# Shaping a Nanobody Interface with an Archaeal HPF/RaiA Protein

The target is an archaeal ribosome-associated protein of the HPF/RaiA family: MSGGTPKTKPEHIQFVGVSELSPEDQESVSKITTEHYDKIKRSVHNLTNLTVHVKTYQQDGNRKKYSMHVRVDTPTKQQFVSTNSDDWELPKALHKAFEDIMNQIHHKLHTDVSRPS

The starting binder is a 123-residue nanobody: QLQLVETGGGLVKPGGSLRLSCVVSGKTSRYLYMAWVRQAPGKELEWVSSIKWNSDTTYYEDSVKGRFTISTDNAKNTLYLQMSSLKPEDTAVYYCAYSIVPGGRYKSNFLHWGQGTQVTVSS

This is the structural model for those sequences.
Amino acid sequence: MSGGTPKTKPEHIQFVGVSELSPEDQESVSKITTEHYDKIKRSVHNLTNLTVHVKTYQQDGNRKKYSMHVRVDTPTKQQFVSTNSDDWELPKALHKAFEDIMNQIHHKLHTDVSRPS
Amino acid sequence: QLQLVETGGGLVKPGGSLRLSCVVSGKTSRYLYMAWVRQAPGKELEWVSSIKWNSDTTYYEDSVKGRFTISTDNAKNTLYLQMSSLKPEDTAVYYCAYSIVPGGRYKSNFLHWGQGTQVTVSS
């Protein structure tokens, strides 16, 4: 019969500040976030919420700068927060925020010990 | 720009069926989601179901699983909610919404809303 039998519960992702973005940037937020959501969920076993807050700042010359605040909450009261990911390109800022989150998770779990550099 | 128009609401007896339609005008993305959300009198908004355009990926609130089916018709740019085994508790205004997340349970995740269609389930 036609599909539609649900297989999973809805994602625990909350977005703030995305409705004001261009359609292209909205697609990027959705794509990049859902990709990283799967990685985060595997790394922490379970999460209760992922919050992505996009702040947009207008600069001289009509250029926009984006700042990302990303937070992961877990059932065991662990939190991982990234707040210093700025860029003139939204996808780059968002990738950097998620890289920061993944680095924090790996350090906490000791599965990918920080490298001497 | 993006406009969402719901139809198909009405009065139905318990155990009955209805099919809601949402005609989408304007550009949508296959990376984003359509959702049905409802509000019963005196209650807060409740997410019902979500689907990615032209996808087998669907999501349902627990209380409607097995009774409601969400689907799309790409040729008509139309979203459907087939409702079966309706109960008085399903009485609400049903909204079509456009969402950026693969599960649209947070209000801030919805980018656009329709005006709603009334569904009343009564003896």

All structures and binding effects described here come from prediction rather than measurement. Residues are numbered sequentially along each chain, not by an antibody scheme.

The site spans a target loop around Lys9 to His12, a strand from Ile13 to Phe15, the loop that follows, and a helix bearing Gln26, Glu27 and Ser30. The nanobody's third complementarity-determining region, CDR3, makes most of the starting contacts, along the strand and across to the helix. CDR1 meets target Glu27, and framework Asp62 forms a salt bridge with target Lys9. Each variant is built from, and compared with, the best design so far, called the current lead.

## CDR3, CDR1 and the target's loop and strand

For arginine in place of binder Gly103, the predicted binding verdict is favorable. The glycine, in CDR3, only grazes target Pro10 and Glu11. Arginine lies along the target loop from Thr8 to Glu11, hydrogen-bonds to the backbone of target Lys7, and holds Glu11 through a salt bridge and backbone hydrogen bonds. This added grip probably outweighs two hydrogen bonds lost elsewhere, and the variant becomes the current lead.

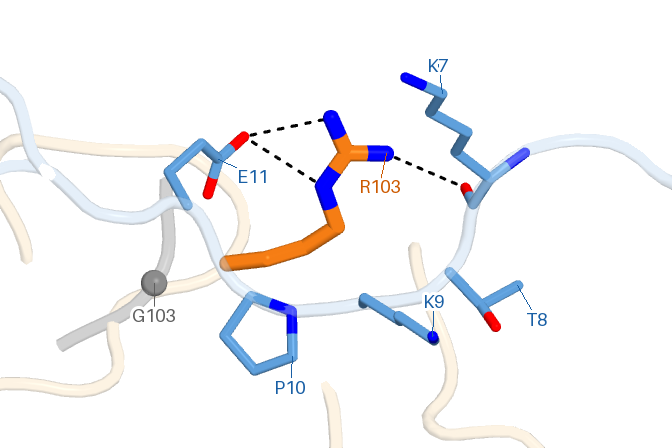
Arginine (orange) replaces binder Gly103 (gray) beside target Lys7 to Glu11 (blue). These views use one predicted model apiece and draw its polar contacts as dashes; the discussion ignores those that don't recur across predictions.

The variant with aspartate in place of Ser108 is predicted to be a far weaker binder. This CDR3 serine rests against target Phe15 and hydrogen-bonds to its backbone, whereas aspartate makes only glancing contact there. A carboxylate cannot donate a hydrogen bond as a hydroxyl can, and its charge is probably unwelcome beside a nonpolar ring.

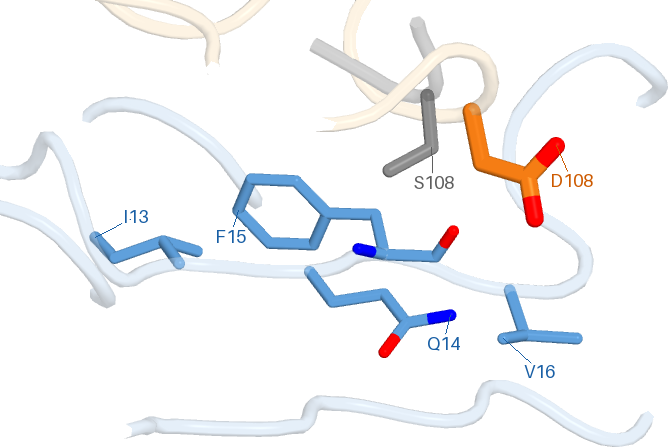
Aspartate replaces binder Ser108 near target Ile13 to Val16.

Isoleucine in place of binder Tyr33 pushes predicted binding downward. Either side chain at this CDR1 position merely brushes target Ser30, so direct contacts do not explain the result. Packing is lost elsewhere, against target Pro10, Glu27 and Thr34, which suggests that the tyrosine helps position other binder residues.

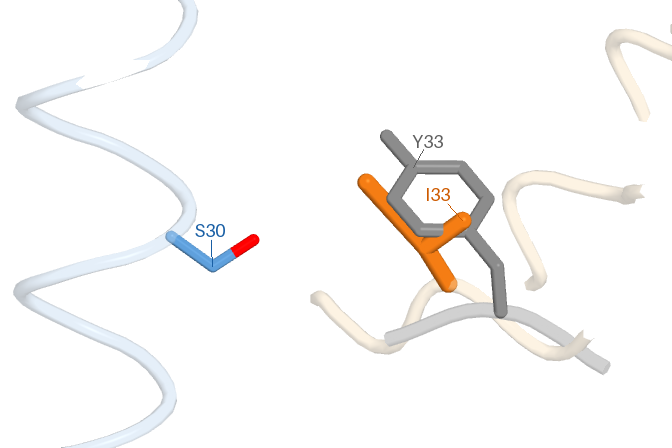
Isoleucine replaces binder Tyr33 near target Ser30.

If the binder acquires glutamine in place of Arg103, the complex is expected to be far less stable. Glutamine still hydrogen-bonds to the target backbone at Lys7, Lys9 and Glu11, but it gives up the salt bridge, the packing and one other hydrogen bond to Glu11. Neutral hydrogen bonds along this loop seem a poor substitute for a positive charge near the glutamate.

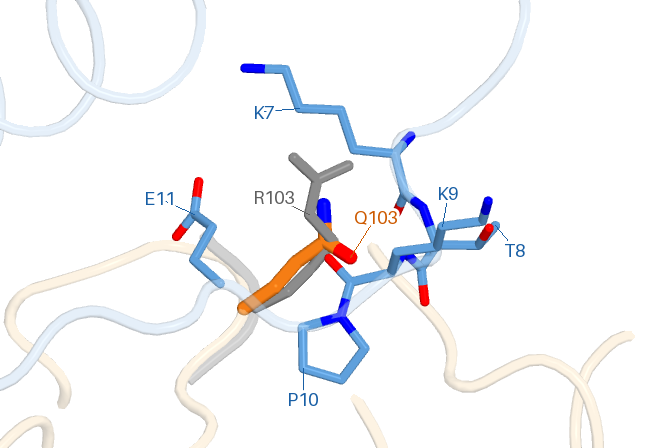
Glutamine replaces binder Arg103 beside target Lys7 to Glu11.

Applied to the current lead, lysine in place of Arg103 is about neutral for predicted binding. Lysine keeps the packing against target Thr8, Pro10 and Glu11 and both backbone hydrogen bonds to Glu11, although the salt bridge and the bond to target Lys7 disappear. A long, positive side chain may therefore matter more than one exact ion pair. The current lead retains arginine.

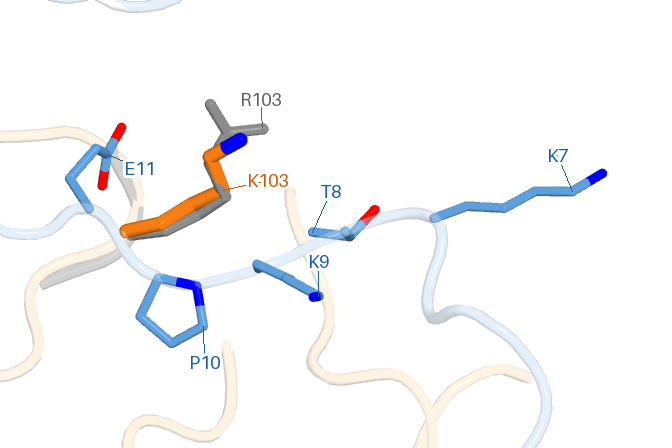
Lysine replaces binder Arg103 beside target Lys7 to Glu11.

For methionine in place of binder Tyr106, the computed binding verdict is strongly unfavorable. The CDR3 tyrosine covers target His12, Ile13 and Gln14, where the loop enters the strand, and hydrogen-bonds to His12. Methionine loses both that bond and the Ile13 contact, plausibly because it offers neither a flat ring nor a hydroxyl.

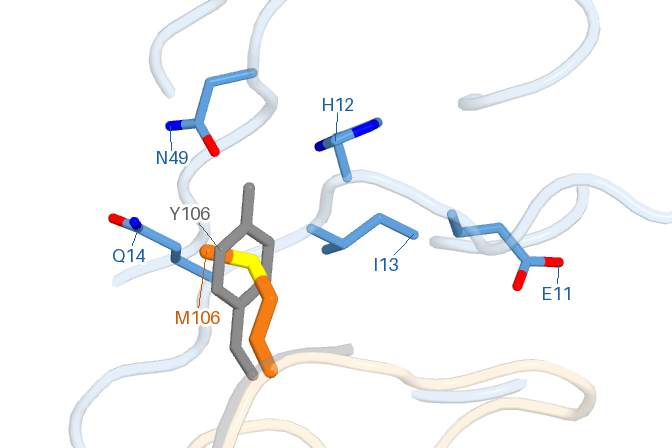
Methionine replaces binder Tyr106 near target Glu11 to Gln14 and Asn49.

## The strand and the neighboring helix

With glutamine in place of Ile100, the nanobody is predicted to bind far more weakly. This CDR3 isoleucine bridges strand and helix, touching target Phe15, Val29 and Ser30 while its backbone hydrogen-bonds to Ser30. The variant has no reliable modelled pose, so its contacts are unknown, but a polar amide probably suits this largely nonpolar patch poorly.

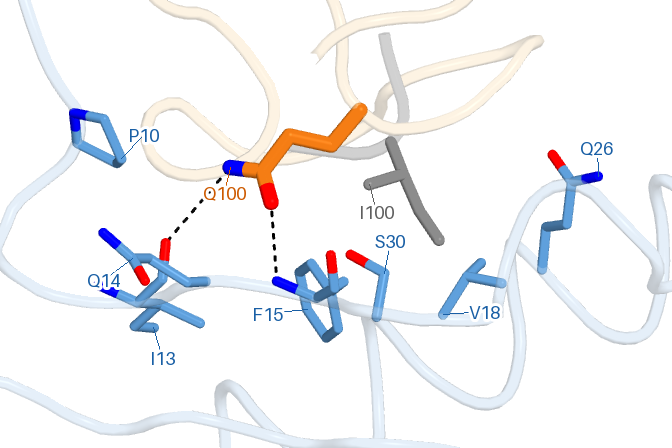
Glutamine replaces binder Ile100, with target residues including Phe15, Val18, Gln26 and Ser30.

Phenylalanine in place of binder Tyr106 drives predicted binding sharply downward. Only a hydroxyl is removed, yet the hydrogen bond to target His12 goes, along with the packing against target Ile13 and Gln14. Neighboring binder Arg105 also loses contacts. The ring alone appears insufficient, perhaps because the hydroxyl helps hold it along the strand.

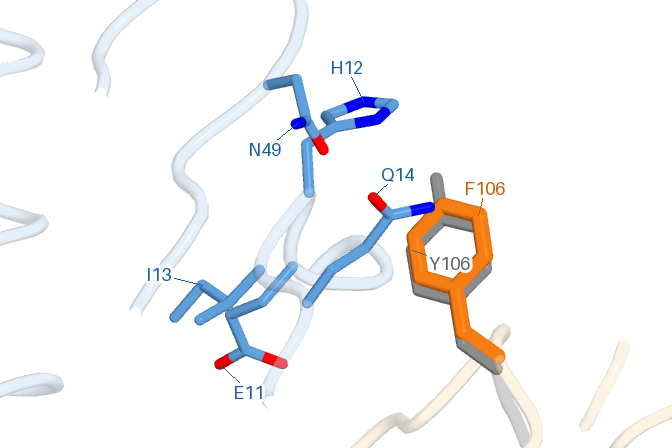
Phenylalanine replaces binder Tyr106 near target Glu11 to Gln14 and Asn49.

Should the binder take arginine in place of Val101, the modelled complex becomes much less stable. This CDR3 valine fits between target Phe15 and Thr34. Arginine gains a salt bridge to target Glu11 and a hydrogen bond to Thr34, but binder Arg103 loses a hydrogen bond to Glu11 and binder Ser108 no longer packs against Phe15. The long, charged side chain probably disturbs more than its new bonds repay.

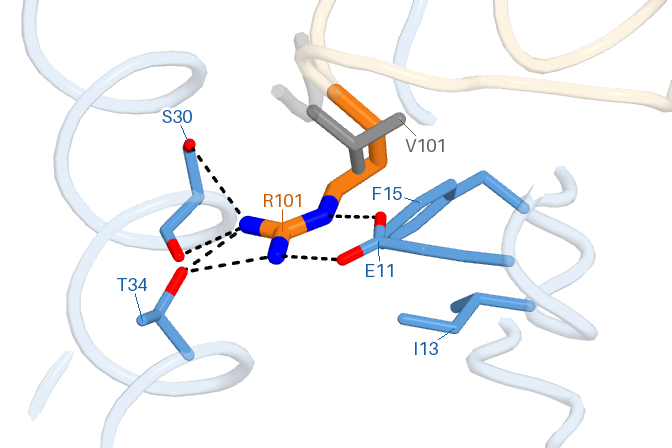
Arginine replaces binder Val101 among target Glu11, Ile13, Phe15, Ser30 and Thr34.

Introduced into the current lead, glycine in place of Ser29 is predicted to disfavor binding. The CDR1 serine touches and hydrogen-bonds to Glu27 on the target helix. Glycine, with no side chain, only skims target Pro23, so the likely cost is the loss of a small polar anchor.

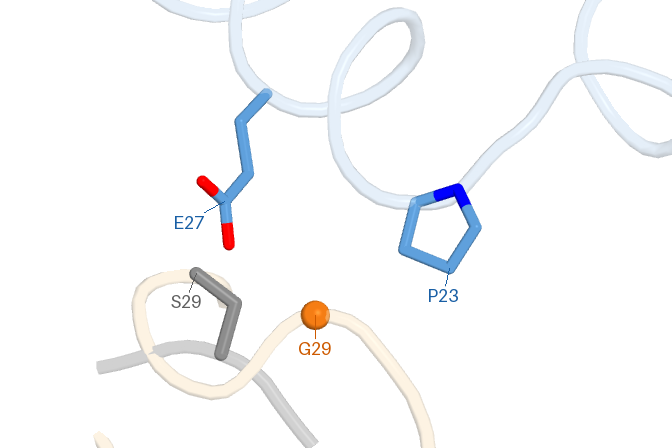
Glycine replaces binder Ser29 near target Pro23 and Glu27, with the old binder laid onto the new pose.

For isoleucine in place of binder Asn109, the predicted effect on binding is highly unfavorable. The CDR3 asparagine hydrogen-bonds to the backbone of target Ile13, which a hydrocarbon side chain cannot do. That loss is a plausible cause, although the variant's placement is too uncertain to assign new contacts.

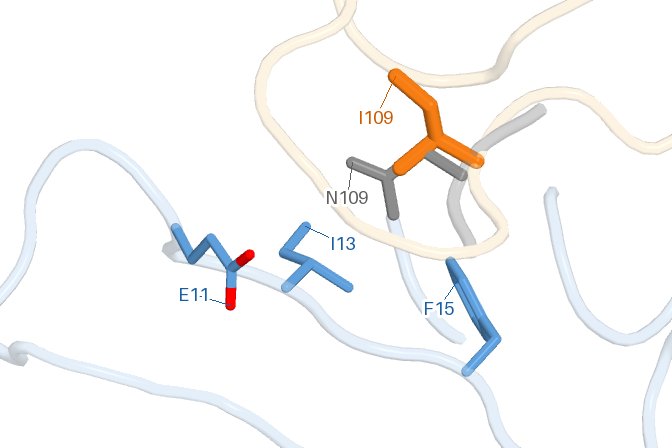
Isoleucine replaces binder Asn109, with target Glu11, Ile13 and Phe15.

## CDR3 across the width of the site

The variant carrying tyrosine in place of Arg103 is computed to be a weaker binder. The ring lies against target Lys9 and Pro10, but the hydrogen bonds to the loop and the salt bridge to target Glu11 are gone. As with glutamine, an uncharged side chain seems unable to match arginine or lysine.

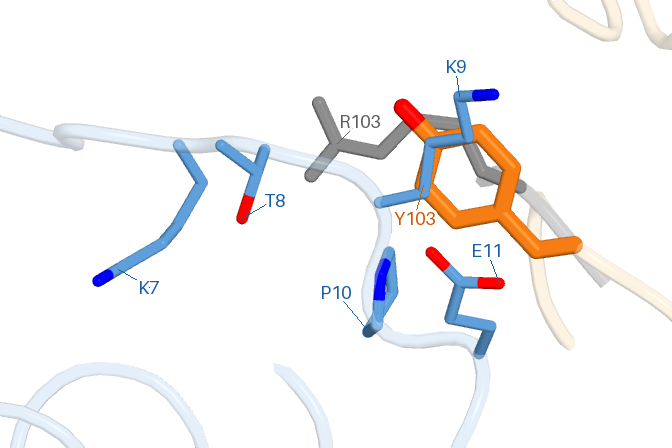
Tyrosine replaces binder Arg103 beside target Lys7 to Glu11.

Isoleucine in place of binder Tyr106 sends predicted binding steeply downward. No trustworthy pose emerges to compare with tyrosine's hold on target His12 to Gln14. Together with methionine and phenylalanine, the result suggests that hydrophobic bulk cannot replace a hydroxyl-bearing ring here.

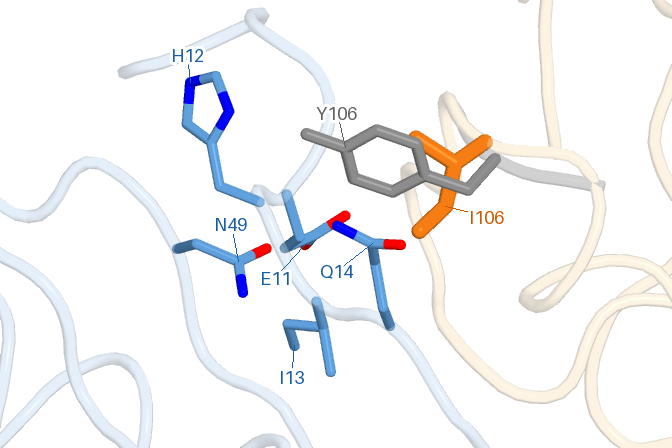
Isoleucine replaces binder Tyr106 near target Glu11 to Gln14 and Asn49, with the variant laid onto the earlier design's pose.

Assuming the binder acquires isoleucine in place of Leu111, the complex is expected to be less stable. Both isomers contact target Ser19 and Gln26 from this CDR3 position, so the local contacts give no explanation. Branching nearer the backbone may shift the binder: its Arg103 now approaches the like charge of target Lys7, and its Asp62 loses a hydrogen bond to target Thr8.

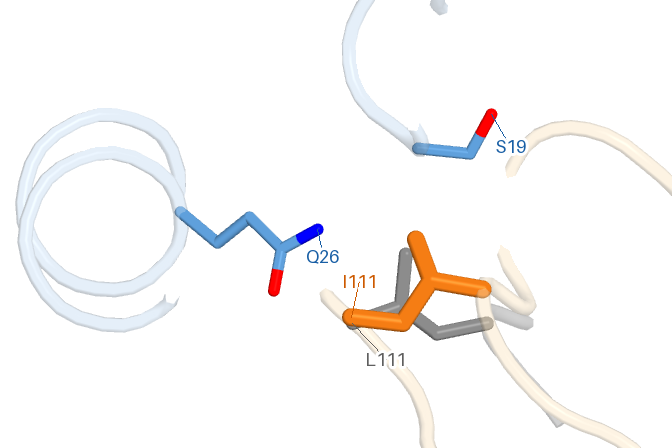
Isoleucine replaces binder Leu111 beside target Ser19 and Gln26.

Applied to the current lead, asparagine in place of Ile100 strongly disfavors predicted binding. Like the glutamine variant, this one cannot be placed on the target with confidence. Two amides of different lengths now point to the same inference, that the patch around target Phe15 needs a nonpolar partner at this position.

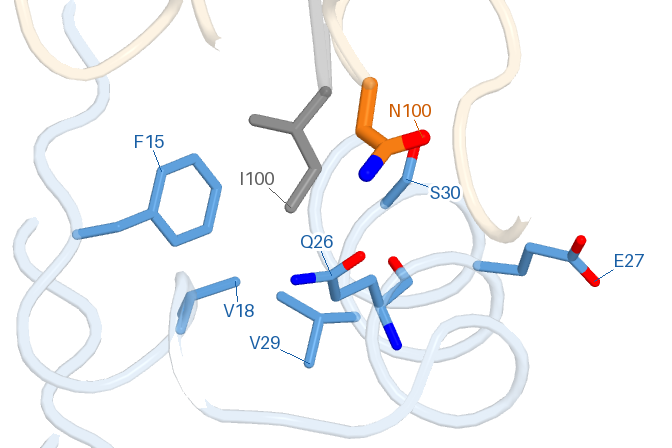
Asparagine replaces binder Ile100 near target Phe15, Val18, Val29 and Ser30, with the variant laid onto the earlier design's pose.

For isoleucine in place of binder Arg105, the computed binding verdict is favorable. The CDR3 arginine touches target Pro10, Glu11 and His12 and hydrogen-bonds to His12, whereas isoleucine touches only Pro10. These contacts do not explain the gain, though a compact nonpolar group may meet the proline ring at a lower cost in shed water. The mutation joins Arg103 in the current lead.

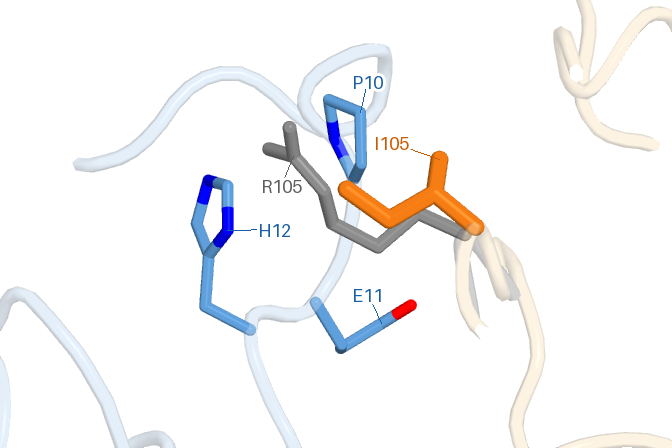
Isoleucine replaces binder Arg105 beside target Pro10, Glu11 and His12.

With leucine in place of Ile100, the variant is predicted to be a stronger binder. Leucine preserves the current lead's contacts with target Phe15, Val18 and Ser30, including the backbone hydrogen bond, and also reaches target Gln26. Binder Tyr31 slips off target Glu27, but leucine's more distant branch apparently fills the space between strand and helix better. This mutation is carried forward too.

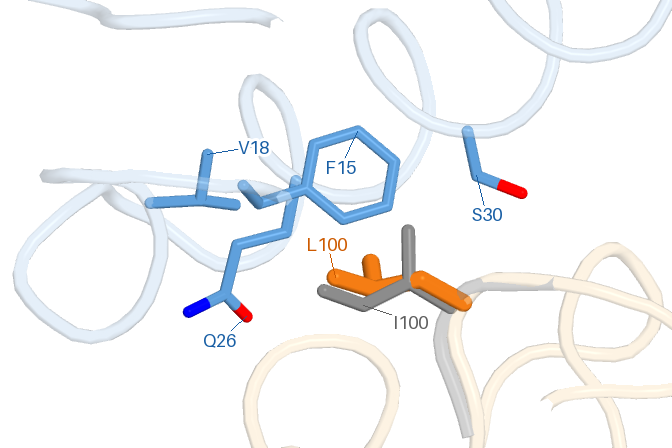
Leucine replaces binder Ile100 among target Phe15, Val18, Gln26 and Ser30.

Tyrosine in place of binder Ile105 pushes modelled binding far downward. Both residues rest against target Pro10, so the contacts leave the loss unexplained. Since isoleucine outperforms both arginine and tyrosine, the position may prefer a smaller, wholly aliphatic side chain.

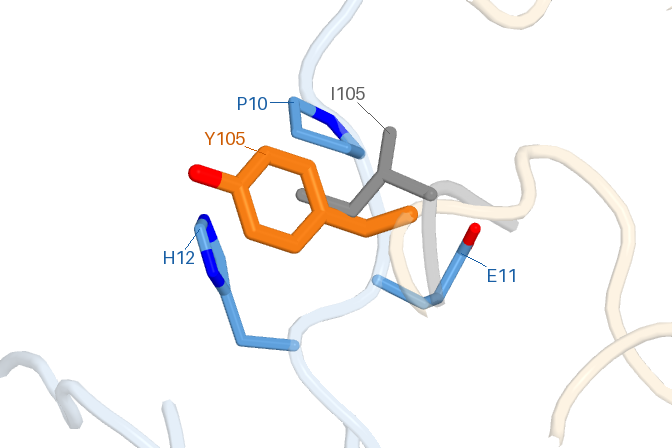
Tyrosine replaces binder Ile105 beside target Pro10, Glu11 and His12.

If the current lead, now carrying Leu100 and Ile105, takes tyrosine in place of Arg103, the complex is again expected to be less stable. This time tyrosine keeps the loop packing and both backbone hydrogen bonds to target Glu11, losing only the salt bridge. Because lysine is tolerated without that bridge, the missing positive charge is the likelier cause.

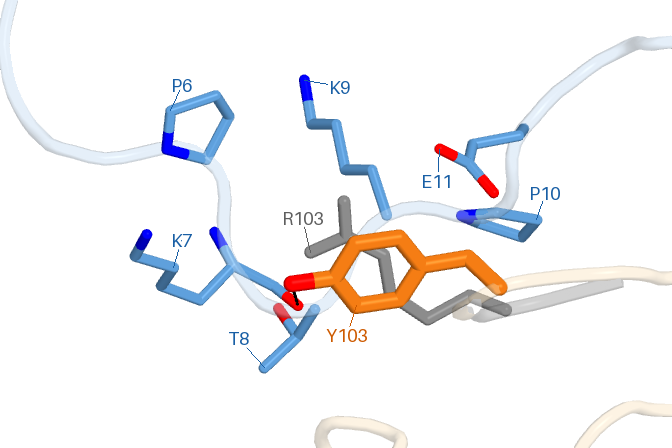
Tyrosine replaces binder Arg103 beside target Pro6 to Glu11.

## The interface as a whole

The best design combines leucine in place of Ile100, arginine in place of Gly103 and isoleucine in place of Arg105. It is predicted to bind far better than the starting nanobody, and its interface is modelled with confidence.

Its sequence is: QLQLVETGGGLVKPGGSLRLSCVVSGKTSRYLYMAWVRQAPGKELEWVSSIKWNSDTTYYEDSVKGRFTISTDNAKNTLYLQMSSLKPEDTAVYYCAYSLVPRGIYKSNFLHWGQGTQVTVSS

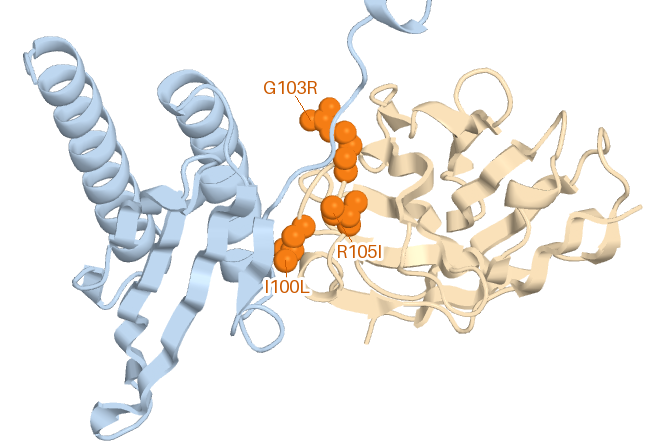
The final complex shows the target in pale blue and the binder in pale orange, with the changed side chains Leu100, Arg103 and Ile105 as orange spheres.

The predictions favor a binder whose CDR3 engages the target's loop, strand and helix together. At the loop, they favor a long, positive side chain at binder position 103, arginine or lysine, near target Glu11, and a compact aliphatic one at 105 against target Pro10. Between strand and helix, they favor nonpolar residues around target Phe15, with leucine ahead of isoleucine at binder position 100 and valine at 101. Leucine is also preferred at 111, beside target Gln26.

Hydrogen bonds frame this packing: binder Tyr106 to target His12, binder Ser108 and Asn109 to the backbone of the target strand, and binder Ser29 to target Glu27. Binder Tyr33 is worth keeping despite its slight direct contact.

The changes to avoid, by the same predictions, are amides at binder position 100, arginine at 101, uncharged residues at 103, a bulky ring at 105, aspartate at 108, and removal of the hydrogen-bonding groups at 29, 106 or 109. Extra contacts alone are no sure guide, since the predictions favor side chains whose size and polarity suit the patch they meet.